A tryptophan on one of the target's helices was the landmark of this site, its broad ring lying against a helix of the binder. The target was a DUF6471 domain-containing protein from Oxalobacteraceae, possibly a single domain of it, and the design was a 68-residue minibinder.

Target sequence: MNRRSQASEAVDWHKEANRLLRAEMVRRGVTIEQLAQQLGSMGFVESPKSLAVKVSRGKFQLAFFLQCMSAMDVDMLTVQPPRLAVGSGG

Starting binder: SSFSENELLEQLPPILLRAAYRAAGGPLEINLEKAIRRFMERAAANPGKSAEEIFDEVMRELAEEQAQ

The predicted pose of the binder on its target:
Amino acid sequence: MNRRSQASEAVDWHKEANRLLRAEMVRRGVTIEQLAQQLGSMGFVESPKSLAVKVSRGKFQLAFFLQCMSAMDVDMLTVQPPRLAVGSGG
Amino acid sequence: SSFSENELLEQLPPILLRAAYRAAGGPLEINLEKAIRRFMERAAANPGKSAEEIFDEVMRELAEEQAQ
């Protein structure tokens, strides 16, 4: 097992999926209501309340994640390792 | 069939992200449509491979292509 595999086992990847979805919403200035409206226009009807719960829970299906990215016109997603606690380097 | 199909499908976002992290030593820019298309094609051709195995392969390929 290499270093990246060991570090990745320490990460809560559900929390990372939530963080990425929320970060993209902030980056694009999209509110929960706007996201629900856009998803609805794509045929994926969901109330703003239900959507808010899904986004905040962080355990969502890949299809849901991709639909949200499509609704925000995200075609390129930057994924980077979550920051882990490290000693001060000076 | 899985009796917890919803839970299984909820495992795919973390699997994808973990695979991307493993494939790159730094940030990886992922074309989502390309990644999903390759995943779907590979899964259909390889019913015995797990989603994690397939995403690991796909992300490694994308990382190599980005480095070129």

All structures and binding outcomes described here came from computation, and none was measured.

At the outset, the binder's second helix lay across target Trp13, Ala17 and Phe60, while its strand paired with the target's backbone from Asp75 to Val79. Each candidate changed one or more binder residues in the running best and was then compared with it.

## Candidate 1: position 12

Phenylalanine went in place of Leu12, a loop residue that rested against target Leu62. The predicted effect on binding was a decrease, and the starting design remained the running best. The candidate could not be placed reliably on the target. A rigid aromatic ring may have been too bulky for the turn leading into the second helix.

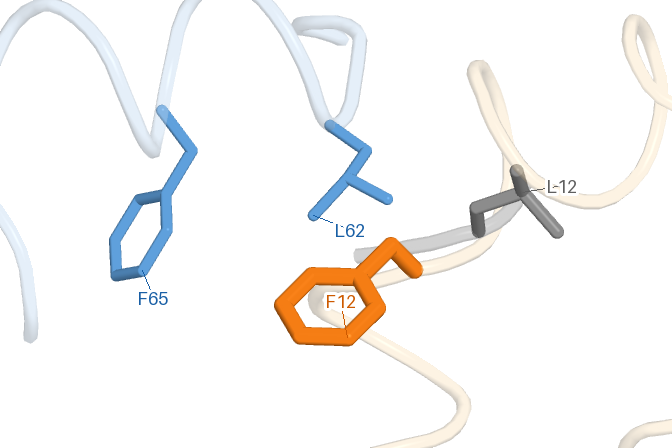
Phenylalanine (orange) in place of binder Leu12 (gray), with target Leu62 and Phe65 in blue. Dashes in these pictures mark polar contacts in a single prediction; the discussion ignores those that don't recur across predictions.

## Candidate 2: position 13

Alanine was tried in place of Pro13, which sat early in the second helix against target Phe60, Gln61 and Leu62. Under this change the predicted affinity moved upward, and the candidate became the running best.

Ala13 touched target Phe60 and Phe65 and formed a main-chain hydrogen bond with Phe60. Nearby, binder Leu9, Glu10 and Gln11 gained backbone hydrogen bonds to target Ala63, Gln61 and Leu62, respectively, although binder Glu10 and Leu12 lost some packing. Proline has no amide hydrogen to donate, so replacing it probably let the backbones pair.

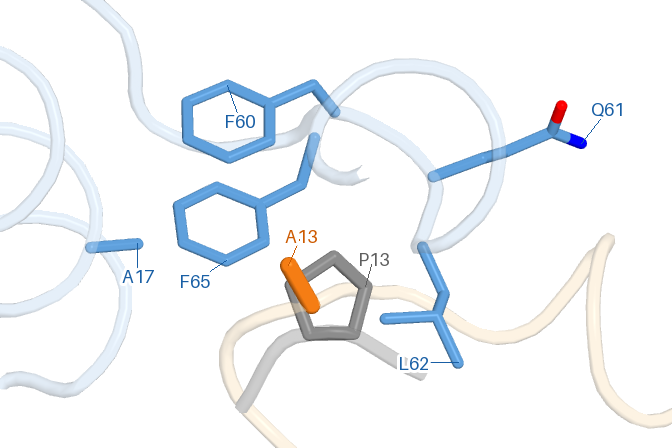
Alanine in place of binder Pro13, near target Phe60, Gln61, Leu62 and Phe65.

## Candidate 3: position 14

This candidate had serine in place of Pro14, a second-helix residue in contact with target Trp13, His14 and Ala17. With serine, modelled binding to the target was far worse, and the change was dropped. No dependable bound structure emerged. In this version of the binder, the proline's nonpolar surface or rigidity may have been needed to seat the helix.

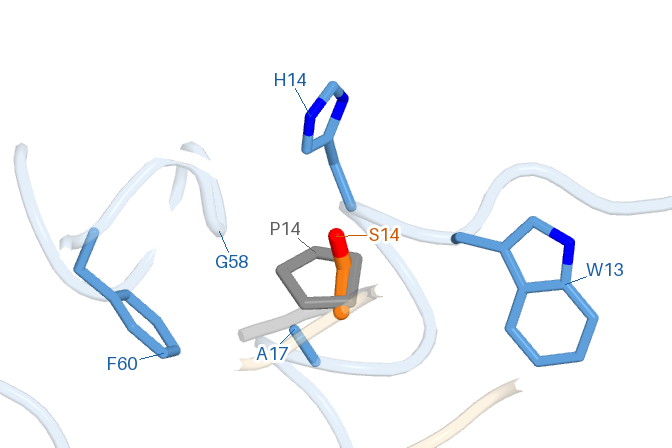
Serine in place of binder Pro14, near target Trp13, His14 and Ala17.

## Candidate 4: position 29

Leucine went in place of Glu29, a strand residue that only grazed target Met76, Leu77 and Thr78. The computed result was a large decrease in binding, so glutamate stayed. Leu29 lay against target Met76 and Thr78, while binder Arg22 lost its contact with target Ser5. These contacts did not explain so large a drop, though the position may prefer a polar side chain.

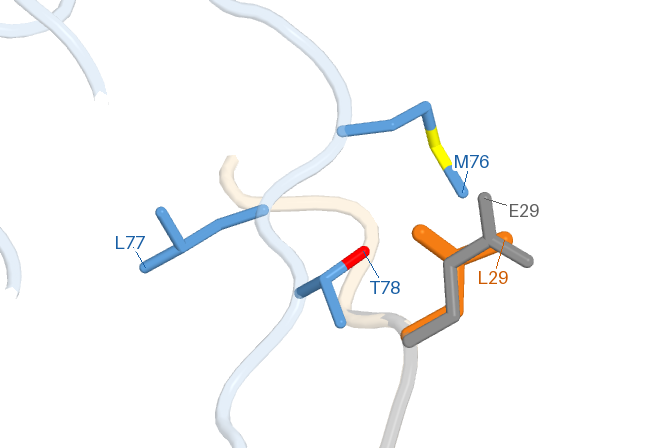
Leucine in place of binder Glu29, beside target Met76, Leu77 and Thr78.

## Candidate 5: position 22

Methionine was put in place of Arg22, a second-helix residue that made a backbone hydrogen bond to target Arg4 and touched target Ser5. The expected affinity moved sharply downward, and the running best stood. How the candidate would sit on the target was uncertain. Methionine has length but lacks arginine's charged, hydrogen-bonding tip, which may have helped hold the target's N-terminal end.

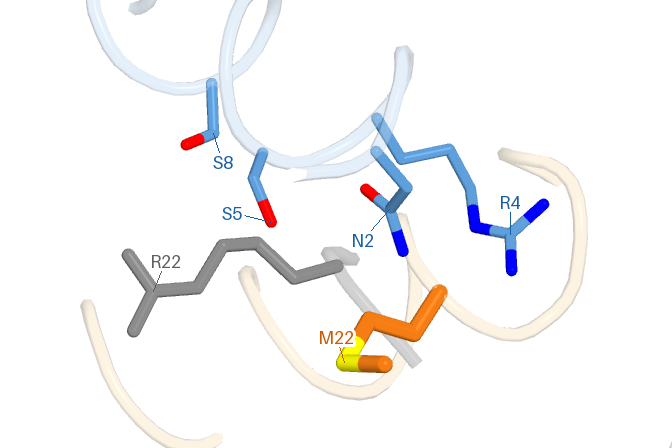
Methionine in place of binder Arg22, laid onto the earlier design's pose, near target Arg4, Ser5 and Ser8.

## Candidate 6: position 23

Valine was tried in place of Ala23, a second-helix residue that scarcely reached target Arg4. Under this change, predicted binding was much worse, and alanine was retained. There was no trustworthy complex to inspect. Valine branches close to the backbone and suits helices less well than alanine, so the cost may have arisen within the binder's own fold.

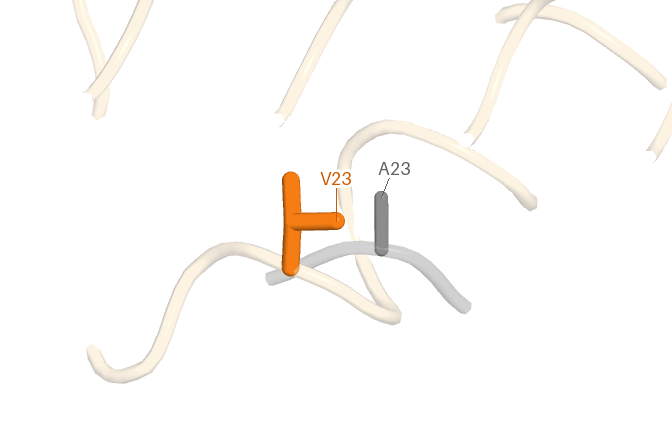
Valine in place of binder Ala23, with no target residue close enough to be drawn.

## Candidate 7: position 12

Proline went in place of Leu12, which by now only skimmed the target from Lys59 to Leu62. The predicted change in binding was an increase, and Pro12 joined Ala13 in the running best.

The proline made only faint contact with target Phe60, Gln61 and Leu62. Binder Glu10 lost its hydrogen bond to target Gln61, and binder Arg22 its contact with target Ser5. The contacts therefore did not account for the gain; proline may instead have stiffened the loop in a useful shape.

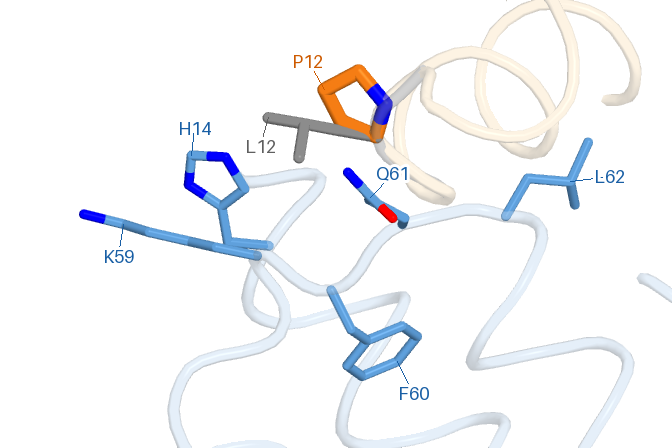
Proline in place of binder Leu12, near target Lys59, Phe60, Gln61 and Leu62.

## Candidate 8: position 36

This candidate carried valine in place of Ile36, a third-helix residue resting on target Leu66. The modelled affinity hardly moved, and isoleucine was kept. Val36 still reached target Leu66, suggesting that the smaller nonpolar side chain sufficed. Elsewhere, binder Arg18 lost contact with target Ser8, and binder Tyr21 with target Arg4 and Ala7, at no evident cost.

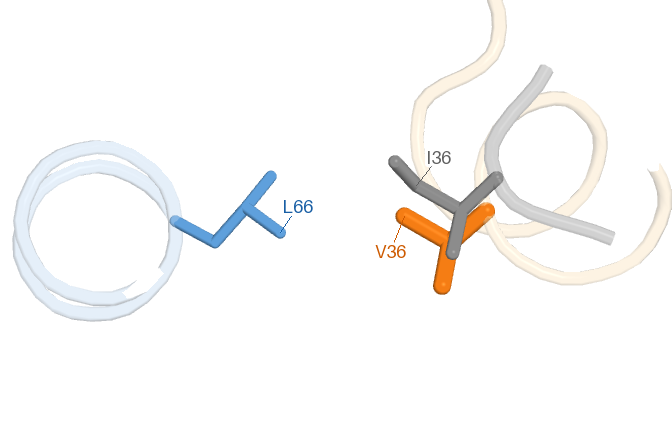
Valine in place of binder Ile36, beside target Leu66.

## Candidate 9: positions 13 and 16

Two second-helix changes came together: leucine in place of Ala13 and glutamate in place of Leu16. Ala13 had bonded to the backbone of target Phe60 and touched both it and target Phe65, while Leu16 had leaned on target Leu62. Under the pair, computed binding was far worse, and neither was adopted.

No reliable arrangement of the complex was found. A charge beside nonpolar target Leu62 or crowding at binder position 13 could have been responsible, and this candidate alone could not distinguish them.

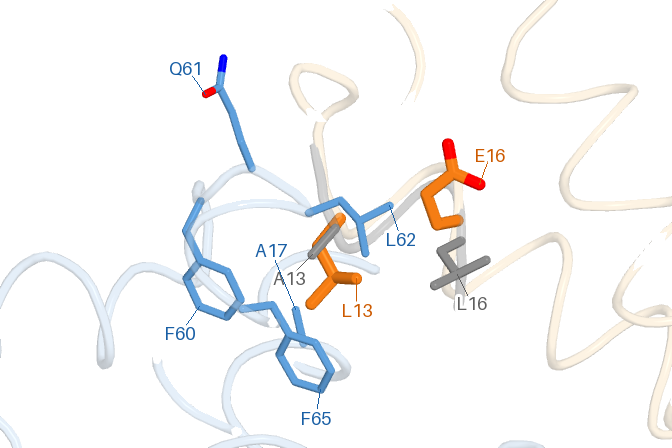
Leucine in place of binder Ala13 and glutamate in place of binder Leu16, near target Phe60, Leu62 and Phe65.

## Candidate 10: position 13

Leucine alone went in place of Ala13, the residue facing target Phe60 and Phe65. The predicted effect was an increase in binding, making this the running best.

Leu13 preserved those contacts and the main-chain bond, and also reached target Ala17. Binder Leu17 gained contact with target Glu16, while binder Ala20 drew away from target Val79. The larger side chain probably filled a nonpolar hollow more fully. By inference, Glu16 had been the liability in the preceding pair, alone or in combination.

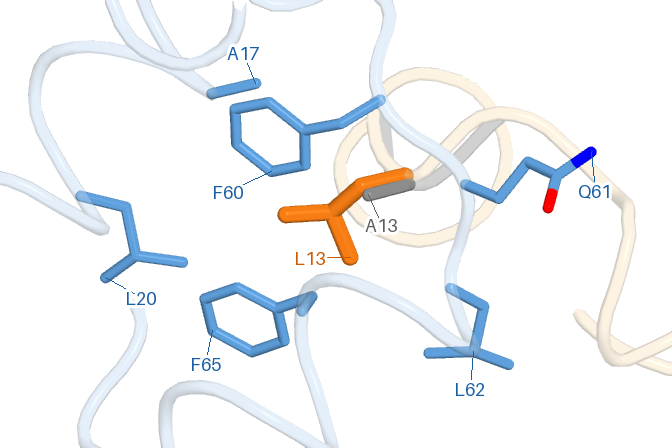
Leucine in place of binder Ala13, among target Ala17, Leu20, Phe60 and Phe65.

## Candidate 11: position 31

Aspartate was tried in place of Asn31, a strand residue lying against target Met76. Under this change the expected affinity stayed about level, and asparagine remained. Asp31 touched the same methionine. The two side chains are nearly alike in shape, and the added charge seemed to matter little here.

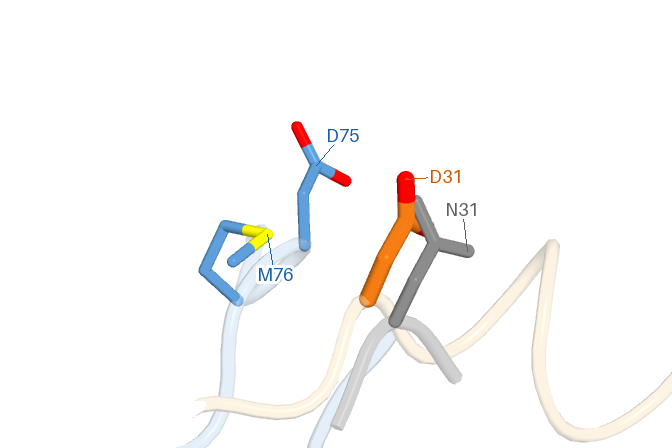
Aspartate in place of binder Asn31, beside target Asp75 and Met76.

## Candidate 12: position 29

Threonine went in place of Glu29, still only in glancing contact with target Met76, Leu77 and Thr78. Predicted binding was essentially unaffected, so the change was not carried forward. Thr29 formed a hydrogen bond to target Thr78, and binder Leu16 gained contact with target Leu62. The new bond may simply have replaced one to water, yielding little net benefit.

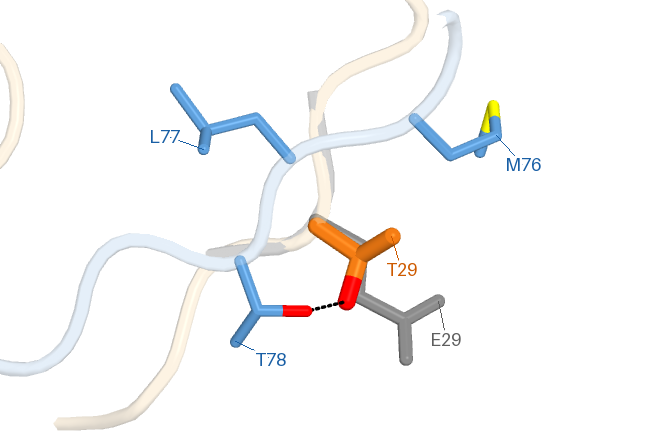
Threonine in place of binder Glu29, beside target Met76, Leu77 and Thr78.

## Candidate 13: positions 14 and 28

This candidate combined serine in place of Pro14 with methionine in place of Leu28. The proline had touched target Trp13, His14 and Ala17, and the leucine, on the strand, had paired with the backbone of target Val79. The computed change in binding was an increase, and both changes entered the running best.

Ser14 touched only target Trp13, Met28 kept the backbone bond, and binder Pro27 lost contact with target Gln80, none of which explained the gain. Serine alone had fared badly before binder Pro12 and Leu13 were present, so Pro12 may have taken over a stiffening role. Methionine was never tried alone, and neither change could be given the credit.

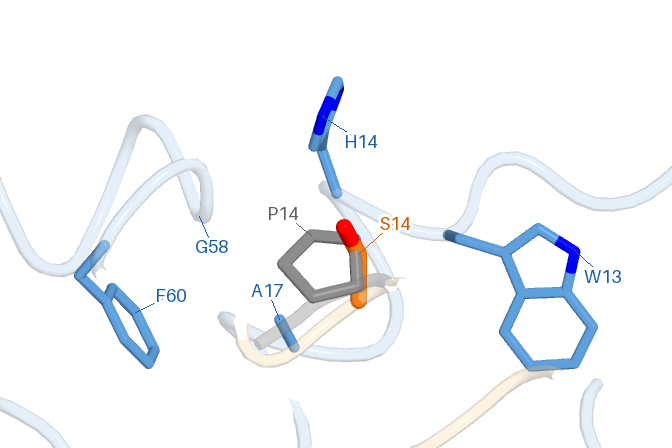
Serine in place of binder Pro14, near target Trp13, His14, Ala17 and Phe60.

## Candidate 14: position 10

Arginine was put in place of Glu10, a first-helix residue resting against target Gln61. The predicted affinity showed no real movement, and glutamate stayed. Arg10 only brushed that glutamine. Tolerance of a reversed charge suggested that this side chain contributed little, even though Glu10 had formed a salt bridge with target Arg57 in the starting design.

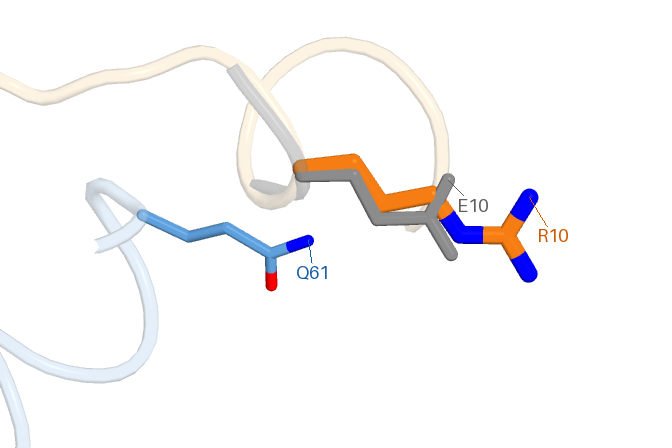
Arginine in place of binder Glu10, beside target Gln61.

## Candidate 15: positions 22 and 32

Alanine went in place of Arg22, and tryptophan in place of Leu32. The arginine had hydrogen-bonded to target Arg4. The leucine, in the third helix, had nestled among target Met69, Val74 and Leu77 and bonded to the backbone of target Asp75. Under these changes modelled binding was worse, and both were set aside.

Ala22 had no lasting contact with the target. Trp32 kept the backbone bond but now met target Phe65, Leu66 and Leu77, while binder Tyr21 traded target Arg4, Ala7 and Ser8 for Pro81. A looser hold on the target's N-terminal helix or an oversized ring could each have contributed.

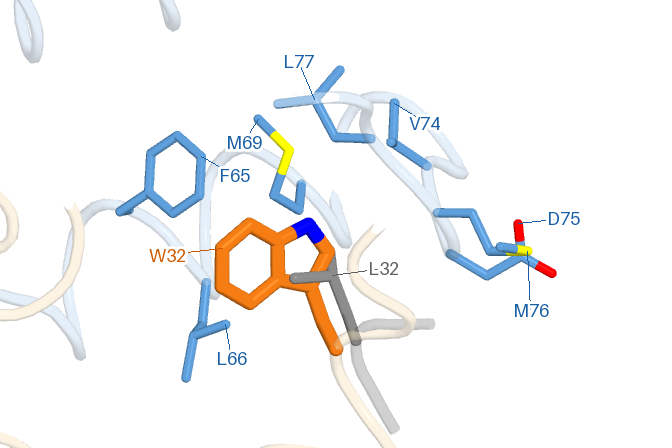
Tryptophan in place of binder Leu32, among target Phe65, Leu66, Met69, Val74 and Leu77.

## Candidate 16: positions 10 and 29

Aspartate in place of Glu10 was paired with lysine in place of Glu29. Glu10 had rested on target Gln61, and Glu29 had lightly met target Met76, Leu77 and Thr78. The predicted change in binding was negligible, and the running best stood.

Asp10 made a backbone hydrogen bond to target Gln61, Lys29 stayed at the fringe of the interface, and binder Leu32 gained packing against target Asp75. Both positions appeared to accept varied polar residues, although opposing effects could have cancelled.

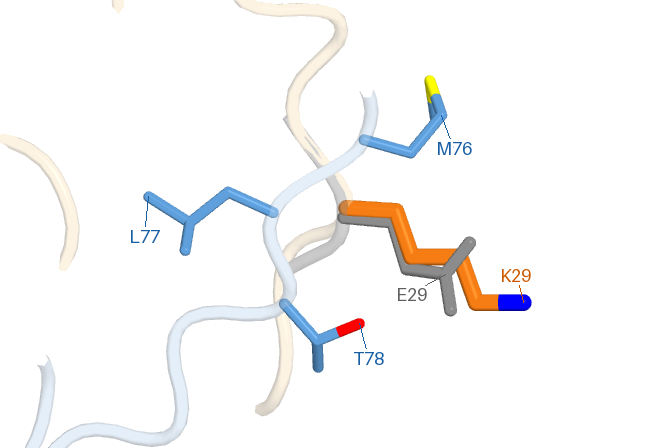
Lysine in place of binder Glu29, beside target Met76, Leu77 and Thr78.

## The overall best and its lessons

Candidate 13 was the overall best, with predicted binding far better than that of the starting design. It carried proline in place of Leu12, leucine in place of Pro13, serine in place of Pro14 and methionine in place of Leu28, and its interface was modelled with confidence.

Final binder: SSFSENELLEQPLSILLRAAYRAAGGPMEINLEKAIRRFMERAAANPGKSAEEIFDEVMRELAEEQAQ

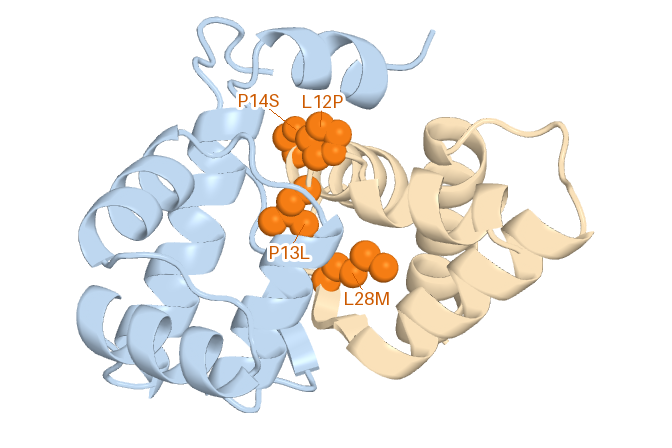
The whole final complex, with the target pale blue, the binder pale orange and the side chains that differ from the start as orange spheres.

The predictions favored a binder that paired with two stretches of target backbone. Binder positions 9, 11 and 13 bonded to target Ala63, Leu62 and Phe60, and binder positions 28, 30 and 32 to target Val79, Leu77 and Asp75. Binder Leu17, Arg18 and Tyr21 surrounded target Trp13, though they were never varied.

On the binder, the models preferred proline at 12, leucine with its free backbone amide at 13, arginine at 22 and alanine at 23. Less directly, they supported leucine at 16 and 32. Position 36 accepted isoleucine or valine, and positions 10, 29 and 31 tolerated the polar replacements tried. Serine at 14 was favored only alongside Pro12, Leu13 and Met28. The predictions argued against phenylalanine at 12, proline at 13, methionine at 22, valine at 23, leucine at 29 and, probably, a negative charge at 16.